Substitutions in a minibinder against the chaperone FliS

The target was the flagellar secretion chaperone FliS from Gammaproteobacteria.

Target sequence: MYSTNSAAAQYKRINTESALEQANPHQLIQMLMNGAIERLIQAKAAMQNGDIPLKGLLLGKATMIIAGLQSSLDPKHSRDLVDNLDALYDYMQRRLLEANIKNDPVMIDEVSNLMRTVKSAWDAIAPAA

Starting minibinder sequence: MSRRLSRRDRRRVRRHRREYERVIRFFRSFGVDLDDPDDPDTQLAREIFEAFVRQRGDLDPEEFFRQLLLYVLIYLFLI

The predicted pose of the binder on its target:
């Protein structure tokens, strides 16, 4: 009998439509930047605890968030800014792959600090409510 | 009850199919399969897309893709 996701899917759908009404694109990006930083912090802890599967999962999620931020860059604004952010997000993704392969927490810290810098600038230009 | 899309919405779905497929391809490149019919996350991604068609179908295609991608990321990874 297949019914494993019918109630759960319906519940997620209702919450999805509500959330679409609540957040603007600037806020969505802020949430994802925080989400990436949180996953990186947790990935470093997992690495230090020797939890290799959890480390891989959390680095993977952070990498996907960063790739998503890169894919969402709007080229209609400053071309130099967009090109620089594109390159920076690409570097972050390459660095996290290396961090995972080498099991190197310093590389995780490097990417986390870069994201905090980008987020600080993003937060500073938030429109007034 | 009618959960079916209107004729206008069906045209918008066809018009924005490329953007939805870009989102699917993004996740597939990371090993996340959002076209598996038994996966509840696949159903959620489709419902988000259909809501976007109804509410934001007038966005240009690149902005539609950008915002859709962000919403799907949030619901899969942060919620």
């Amino acid at each position: 009998m297949y019914s494993t996701n019918s109630a759960a899917a319906q519940y997620k759908r209702i919450n999805t439509e509500s959330a679409l009404e609540q957040a603007n694109p600037h806020q969505l990006i802020q949430m994802l930047m925080n989400g990436a930083i949180e996953r990186l912090i947790q990935a470093k802890a997992a690495m230090q605890n020797g939890d290799i599967p959890l480390k891989g999962l959390l680095l993977g999620k952070a990498t996907m968030i960063i790739a998503g931020l890169q894919s969402s860059l709007d080229p209609k604004h400053s071309r130099d800014l967009v090109d620089n952010l594109d390159a920076l997000y690409d570097y972050m993704q390459r660095r996290l792959l290396e961090a995972n392969i080498k099991n190197d927490p310093v590389m995780i810290d490097e990417v986390s600090n870069l994201m905090r810098t980008v987020k600080s600038a993003w937060d500073a230009i938030a429109p007034a409510a | 009850m009618s959960r079916r899309l209107s004729r206008r919405d069906r045209r918008r779905v066809r018009r924005h199919r490329r953007e939805y497929e870009r989102v699917i391809r993004f996740f597939r490149s990371f090993g996340v399969d959002l076209d598996d019919p038994d996966d509840p996350d696949t159903q959620l991604a489709r419902e988000i897309f259909e809501a976007f068609v109804r509410q934001r179908g007038d966005l240009d295609p690149e902005e539609f893709f950008r915002q859709l991608l962000l919403y799907v990321l949030i619901y899969l990874f942060l919620i």

All structures and outcomes here were computed predictions, and none was tested by experiment.

1. The first design changed binder Arg56 to Lys and Arg66 to His. What the pair did, basically, was reduce predicted binding relative to the starting sequence, which remained the current lead. Arg56 had hydrogen-bonded to the backbone of target Leu20, whereas lysine found no steady partner. His66 still touched target Ser72 and bonded to the backbone of Ser71, but lost the salt bridge to target Asp74, as might be expected of a shorter, mostly uncharged side chain. Either substitution could have been responsible.

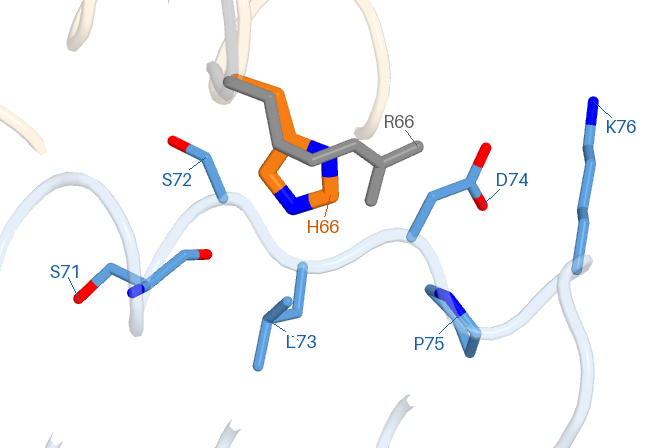
Binder Arg66 to His beside target Ser71, Ser72 and Asp74, with the old side chain in gray, the new one in orange and target residues in blue. Throughout, dashed lines are the polar contacts of just the one model drawn; the discussion ignores those that don't recur across predictions.

2. Introducing Asp41 to Gln in the binder's second helix was predicted to leave binding intact. Neither side chain made steady contact with the target, which probably explained why removing the negative charge mattered so little. The substitution was not kept.

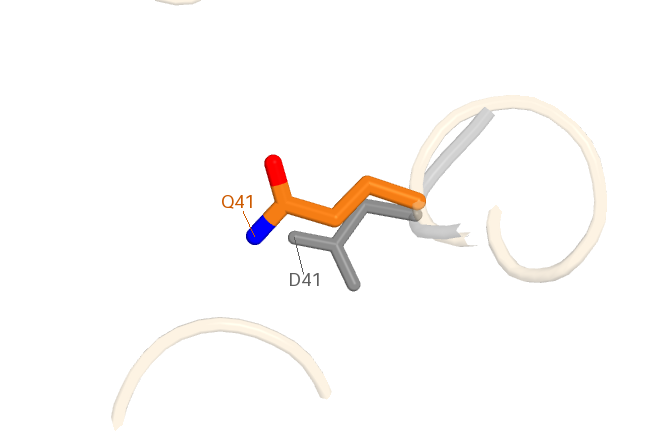
Binder Asp41 to Gln, with the old binder laid onto the new pose and no target residue near enough to be drawn.

3. Set against the current lead, a design with Glu63 to Asp and Ile74 to Leu, both in the third helix, matched it in predicted binding. Binder Asp63 gained a salt bridge to target Lys76 but still sat near the like charge of target Asp74. Binder Leu74 kept contact with target Leu28 and Met31 while losing Leu32, and several neighboring contacts shifted. Gains and losses may have cancelled, and neither substitution was carried forward.

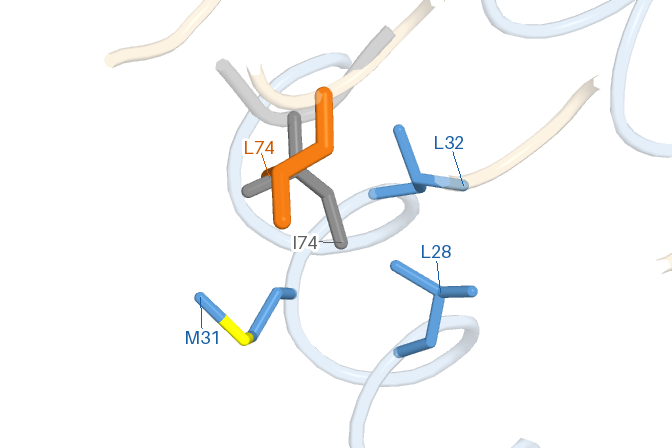
Binder Ile74 to Leu with target Leu28, Met31 and Leu32.

4. The modelled interaction made by the design with Arg54 to His and Arg66 to Gln lost strength against the current lead. His54 gave up the salt bridge to target Glu17. Gln66 gave up the one to target Asp74, although it stayed against Ser72 and hydrogen-bonded to the backbone of target Leu73. Lost charge pairing was a plausible cause, but the cost could not be divided between the positions. Both arginines were retained.

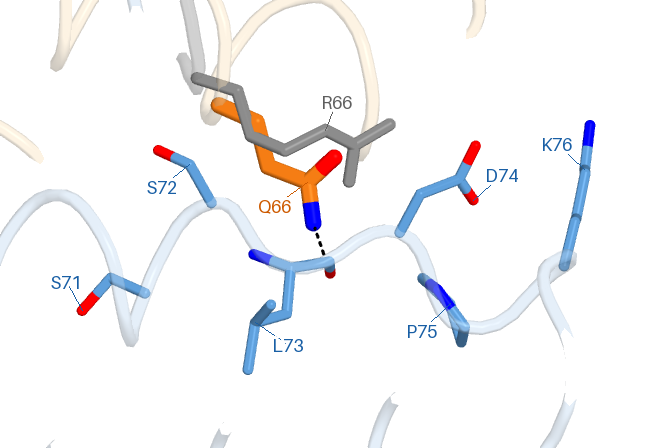
Binder Arg66 to Gln beside the target stretch from Ser71 to Lys76.

5. For binder Leu73 to Tyr, the computed verdict was strongly detrimental. The leucine, on the third helix, had rested against target Leu32 and Gly68. With tyrosine, the binder could not be placed on the target with confidence, so no new contacts could be interpreted. Glycine lets a neighboring helix approach closely, and a large ring with a polar tip may not have fitted there. Leucine stayed.

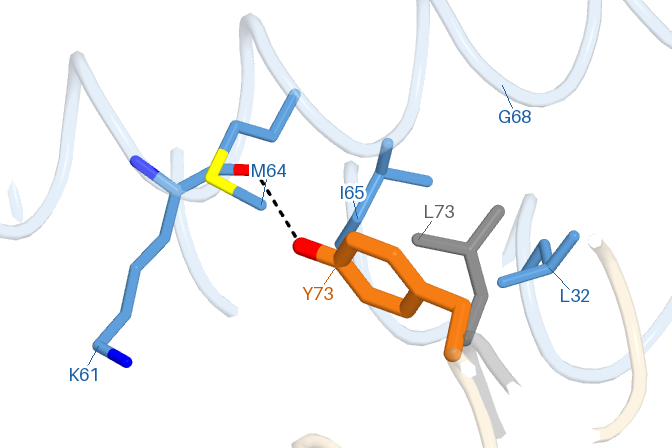
Binder Leu73 to Tyr with target Leu32, Met64, Ile65 and Gly68.

6. What Phe77 to Tyr did, basically, was leave predicted binding as it was. Near the end of the binder's third helix, either ring lay against target Lys61 and Met64. The hydrogen bond to target Arg39 came from the binder's backbone and also persisted. The added hydroxyl apparently offered little, and the current lead was unchanged.

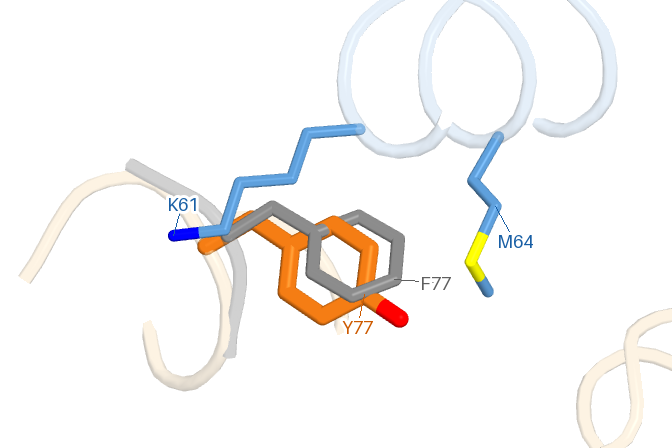
Binder Phe77 to Tyr beside target Lys61 and Met64, with the old binder laid onto the new pose.

7. Introducing Phe52 to Asp in the second helix was predicted to lower binding. The phenylalanine had leaned on target Leu20, whereas aspartate, a short charged group poorly suited to a nonpolar surface, had no lasting contact. The same helix also lost its contacts with target Lys12 and Arg13 and its salt bridge to Glu17. Binder Ile74 and Tyr75 now reached target Leu20, seemingly without making up the difference. The design was dropped.

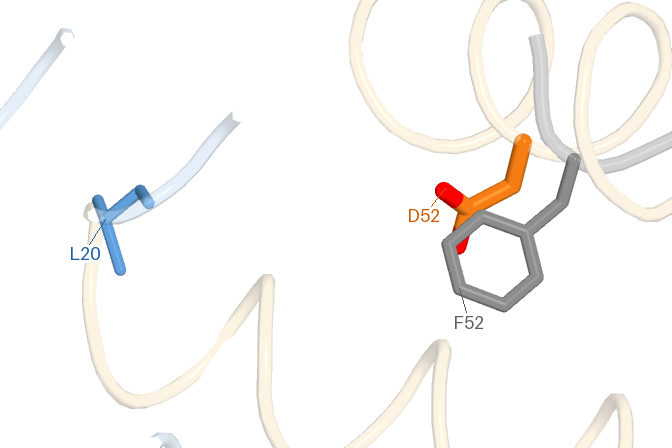
Binder Phe52 to Asp next to target Leu20.

8. Compared with the current lead, the design with Gln55 to Arg in the second helix outperformed it in predicted binding. Glutamine had only grazed target Leu20 and Glu21, while arginine settled against Glu21. A long, positive side chain plausibly suited this acidic neighbor, although no salt bridge appeared. Elsewhere, binder Ile74 and Tyr75 replaced Phe52 on target Leu20, binder Ile79 reached target Thr16, and contacts with target Lys12 and Arg13 were lost. This design became the current lead.

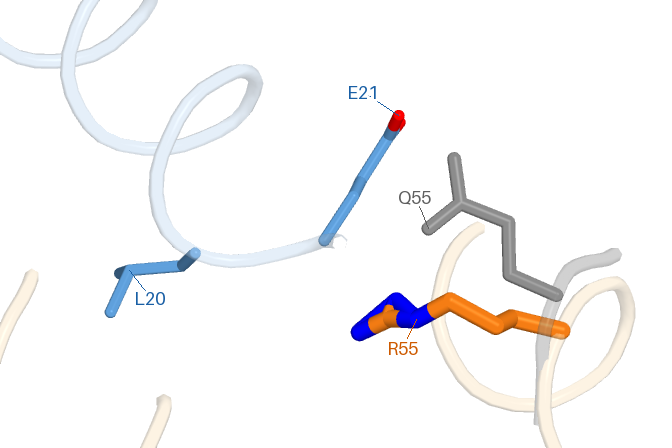
Binder Gln55 to Arg with target Leu20 and Glu21.

9. With Glu47 to Arg and Phe77 to Leu, the modelled interaction gained strength over the current lead. Binder position 47 had no steady target contact before or after. Leu77 preserved the ring's contacts with target Lys61, Met64 and Ile65, along with the backbone hydrogen bond to Arg39. Binder Phe30 newly touched target Thr63, but the contacts did not clearly explain the gain, and neither substitution could be credited alone. Both were carried forward with Arg55.

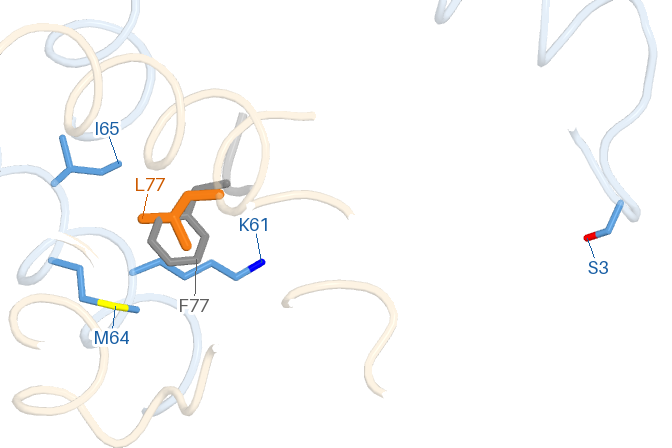
Binder Phe77 to Leu with target Lys61, Met64 and Ile65.

10. The computed verdict on Arg66 to Glu was detrimental. Glutamate still touched target Ser72, but it put a negative charge beside target Asp74, where arginine had formed a salt bridge. A new bridge between binder Asp60 and target Lys76 apparently did not compensate. Because position 66 changed alone, this was more direct evidence than the earlier pairs that arginine suited the site, and it was retained.

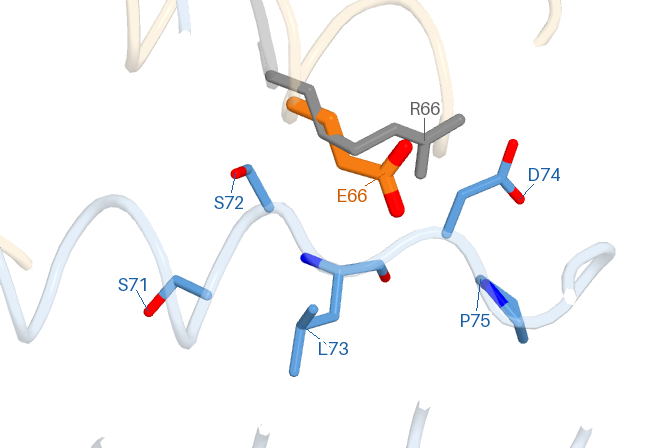
Binder Arg66 to Glu beside target Ser72 and Asp74 and their neighbors.

11. What binder Phe30 to Leu and Leu73 to Ile did together was sharply reduce predicted binding. In the first helix, Leu30 kept target Met64 and Ala67 but no longer reached Thr63. Ile73 kept target Leu32 and Gly68 and added Ile65, while binder Leu69 lost target Gly68 and binder Leu77 lost target Lys61 and Ile65. Isoleucine branches next to the backbone and may have disturbed the seating of the third helix, though losing the ring at position 30 could also have mattered. Neither was kept.

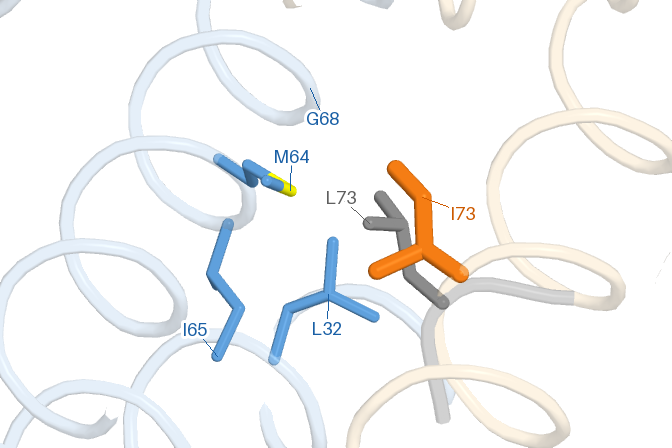
Binder Leu73 to Ile among target Leu32, Met64, Ile65 and Gly68.

12. Introducing Arg66 to Trp was predicted to lower binding greatly. Tryptophan lay against target Pro25 and Ser72 but could not replace the salt bridge to Asp74. Along the same helix, binder Gln67, Leu69 and Leu73 lost their respective contacts with target Pro25, Gly68 and Leu32. The bulky ring probably added a problem of shape to the missing charge, and the current lead stood.

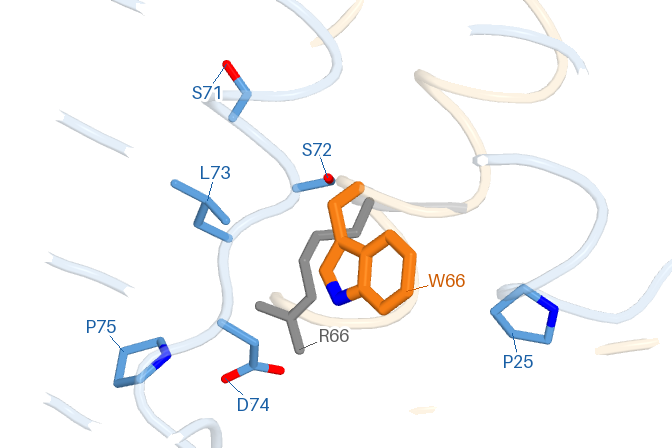
Binder Arg66 to Trp with target Pro25, Ser72 and Asp74.

13. The design with Tyr71 to Val in the third helix roughly matched the current lead in predicted binding. Tyrosine had hydrogen-bonded to the backbones of target Leu20 and Ala23 and touched Leu20 and Leu28, whereas valine kept only the Leu28 contact. Those hydrogen bonds perhaps brought little net benefit, since polar groups must give up water to form them. Valine was not adopted.

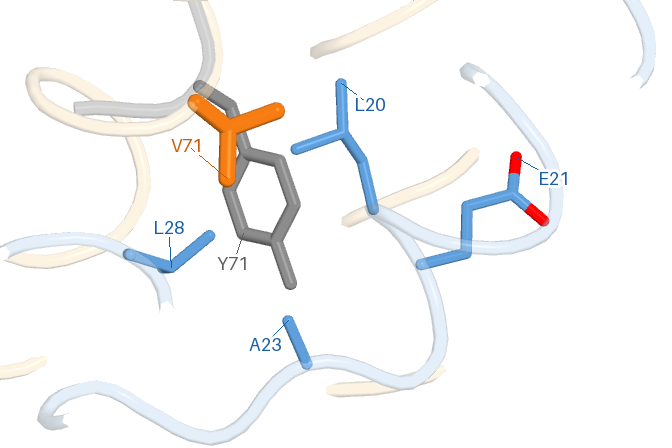
Binder Tyr71 to Val with target Leu20, Glu21, Ala23 and Leu28.

14. The modelled interaction made by the Leu70 to Ile design lost a great deal of strength against the current lead. Both isomers sat against target Leu28, Ile29, Leu32 and Ser72, and only the contact between binder Gln67 and target Pro25 disappeared. The contacts did not explain so large a drop. Isoleucine's different branching or weaker preference for helices might have contributed. Leu70 was retained.

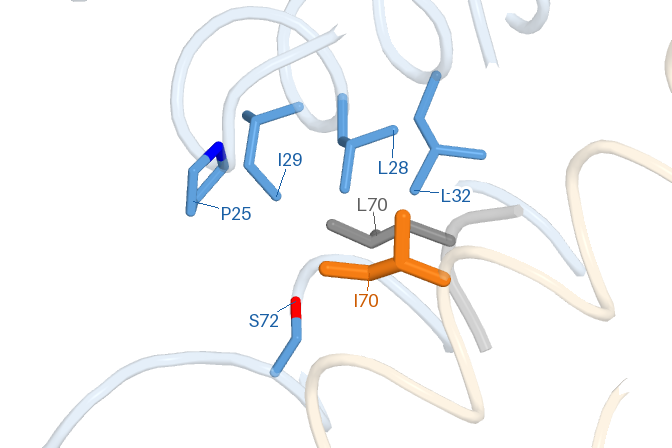
Binder Leu70 to Ile among target Pro25, Leu28, Ile29, Leu32 and Ser72.

15. For Tyr71 to Arg, the computed verdict was beneficial. Arginine kept the hydrogen bonds to the backbones of target Leu20 and Ala23 and the contact with Leu28, though it no longer nestled against Leu20. Since valine had lost those bonds at no evident cost, keeping them hardly explained the gain. Positive charge near target Glu21 may have helped, but no salt bridge was seen. This design became the current lead.

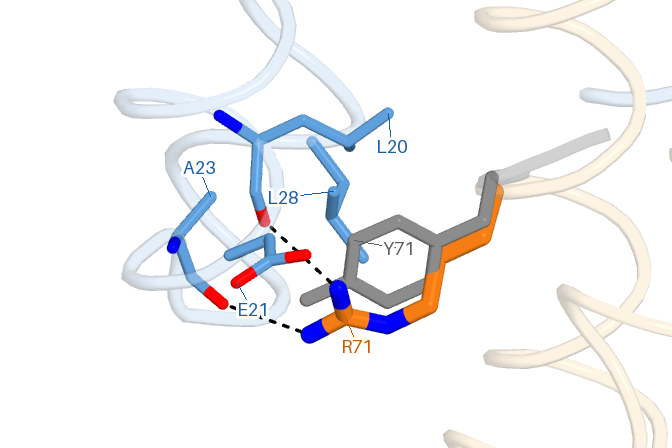
Binder Tyr71 to Arg beside target Leu20, Glu21, Ala23 and Leu28.

16. What Leu78 to Phe did, basically, was reduce predicted binding. At the end of the third helix, leucine had touched target Leu32, Gly35 and Arg39. Phenylalanine kept these and also reached Met31 and Ile65, but binder Leu69 lost its hold on target Gly68. The larger ring may have made its extra contacts at the expense of the helix's overall fit, and it was not kept.

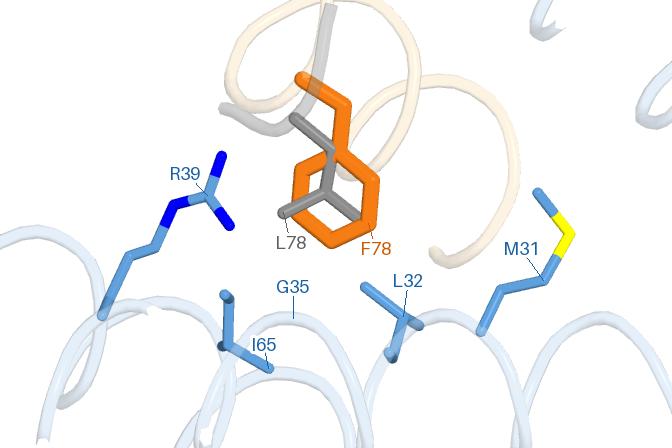
Binder Leu78 to Phe with target Met31, Leu32, Gly35, Arg39 and Ile65.

The best overall was design 15, which carried Glu47 to Arg, Gln55 to Arg, Tyr71 to Arg and Phe77 to Leu. It was predicted to bind far better than the starting sequence, with a confidently modelled interface.

Final minibinder sequence: MSRRLSRRDRRRVRRHRREYERVIRFFRSFGVDLDDPDDPDTQLARRIFEAFVRRRGDLDPEEFFRQLLLRVLIYLLLI

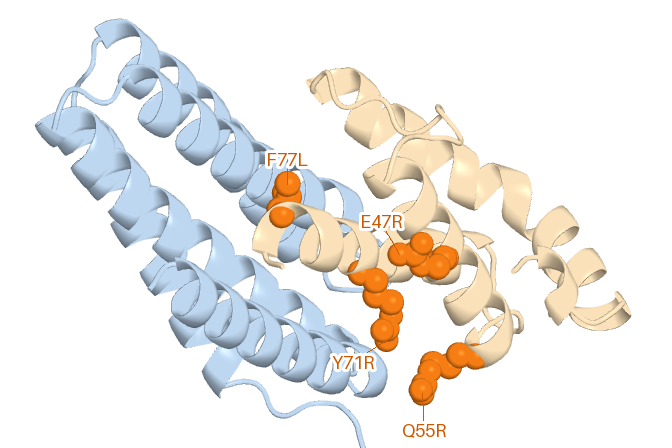
The whole final complex, with the target in pale blue, the binder in pale orange and the side chains that differ from the start as orange spheres.

Against FliS, the predictions favored a third helix that laid aliphatic side chains on the surface formed by target Leu28, Ile29, Met31, Leu32, Gly35 and Gly68. Leucine was preferred at binder positions 70, 73 and 78. Isoleucine at 70, tyrosine at 73 and phenylalanine at 78 were choices to avoid, and isoleucine at 73 was suspect, though tried only in a pair. Position 77 accepted phenylalanine, tyrosine or leucine. From the first helix, binder Phe26 and Phe30 covered target Met64, Ala67 and Gly68.

Around this nonpolar center, the predictions favored arginine: at binder position 66 to pair with target Asp74, at 55 to reach target Glu21, whose backbone it hydrogen-bonded in the final model, and at 71 beside the backbones of target Leu20 and Ala23. They disfavored acidic side chains at binder positions 52 and 66, and especially a bulky tryptophan at 66.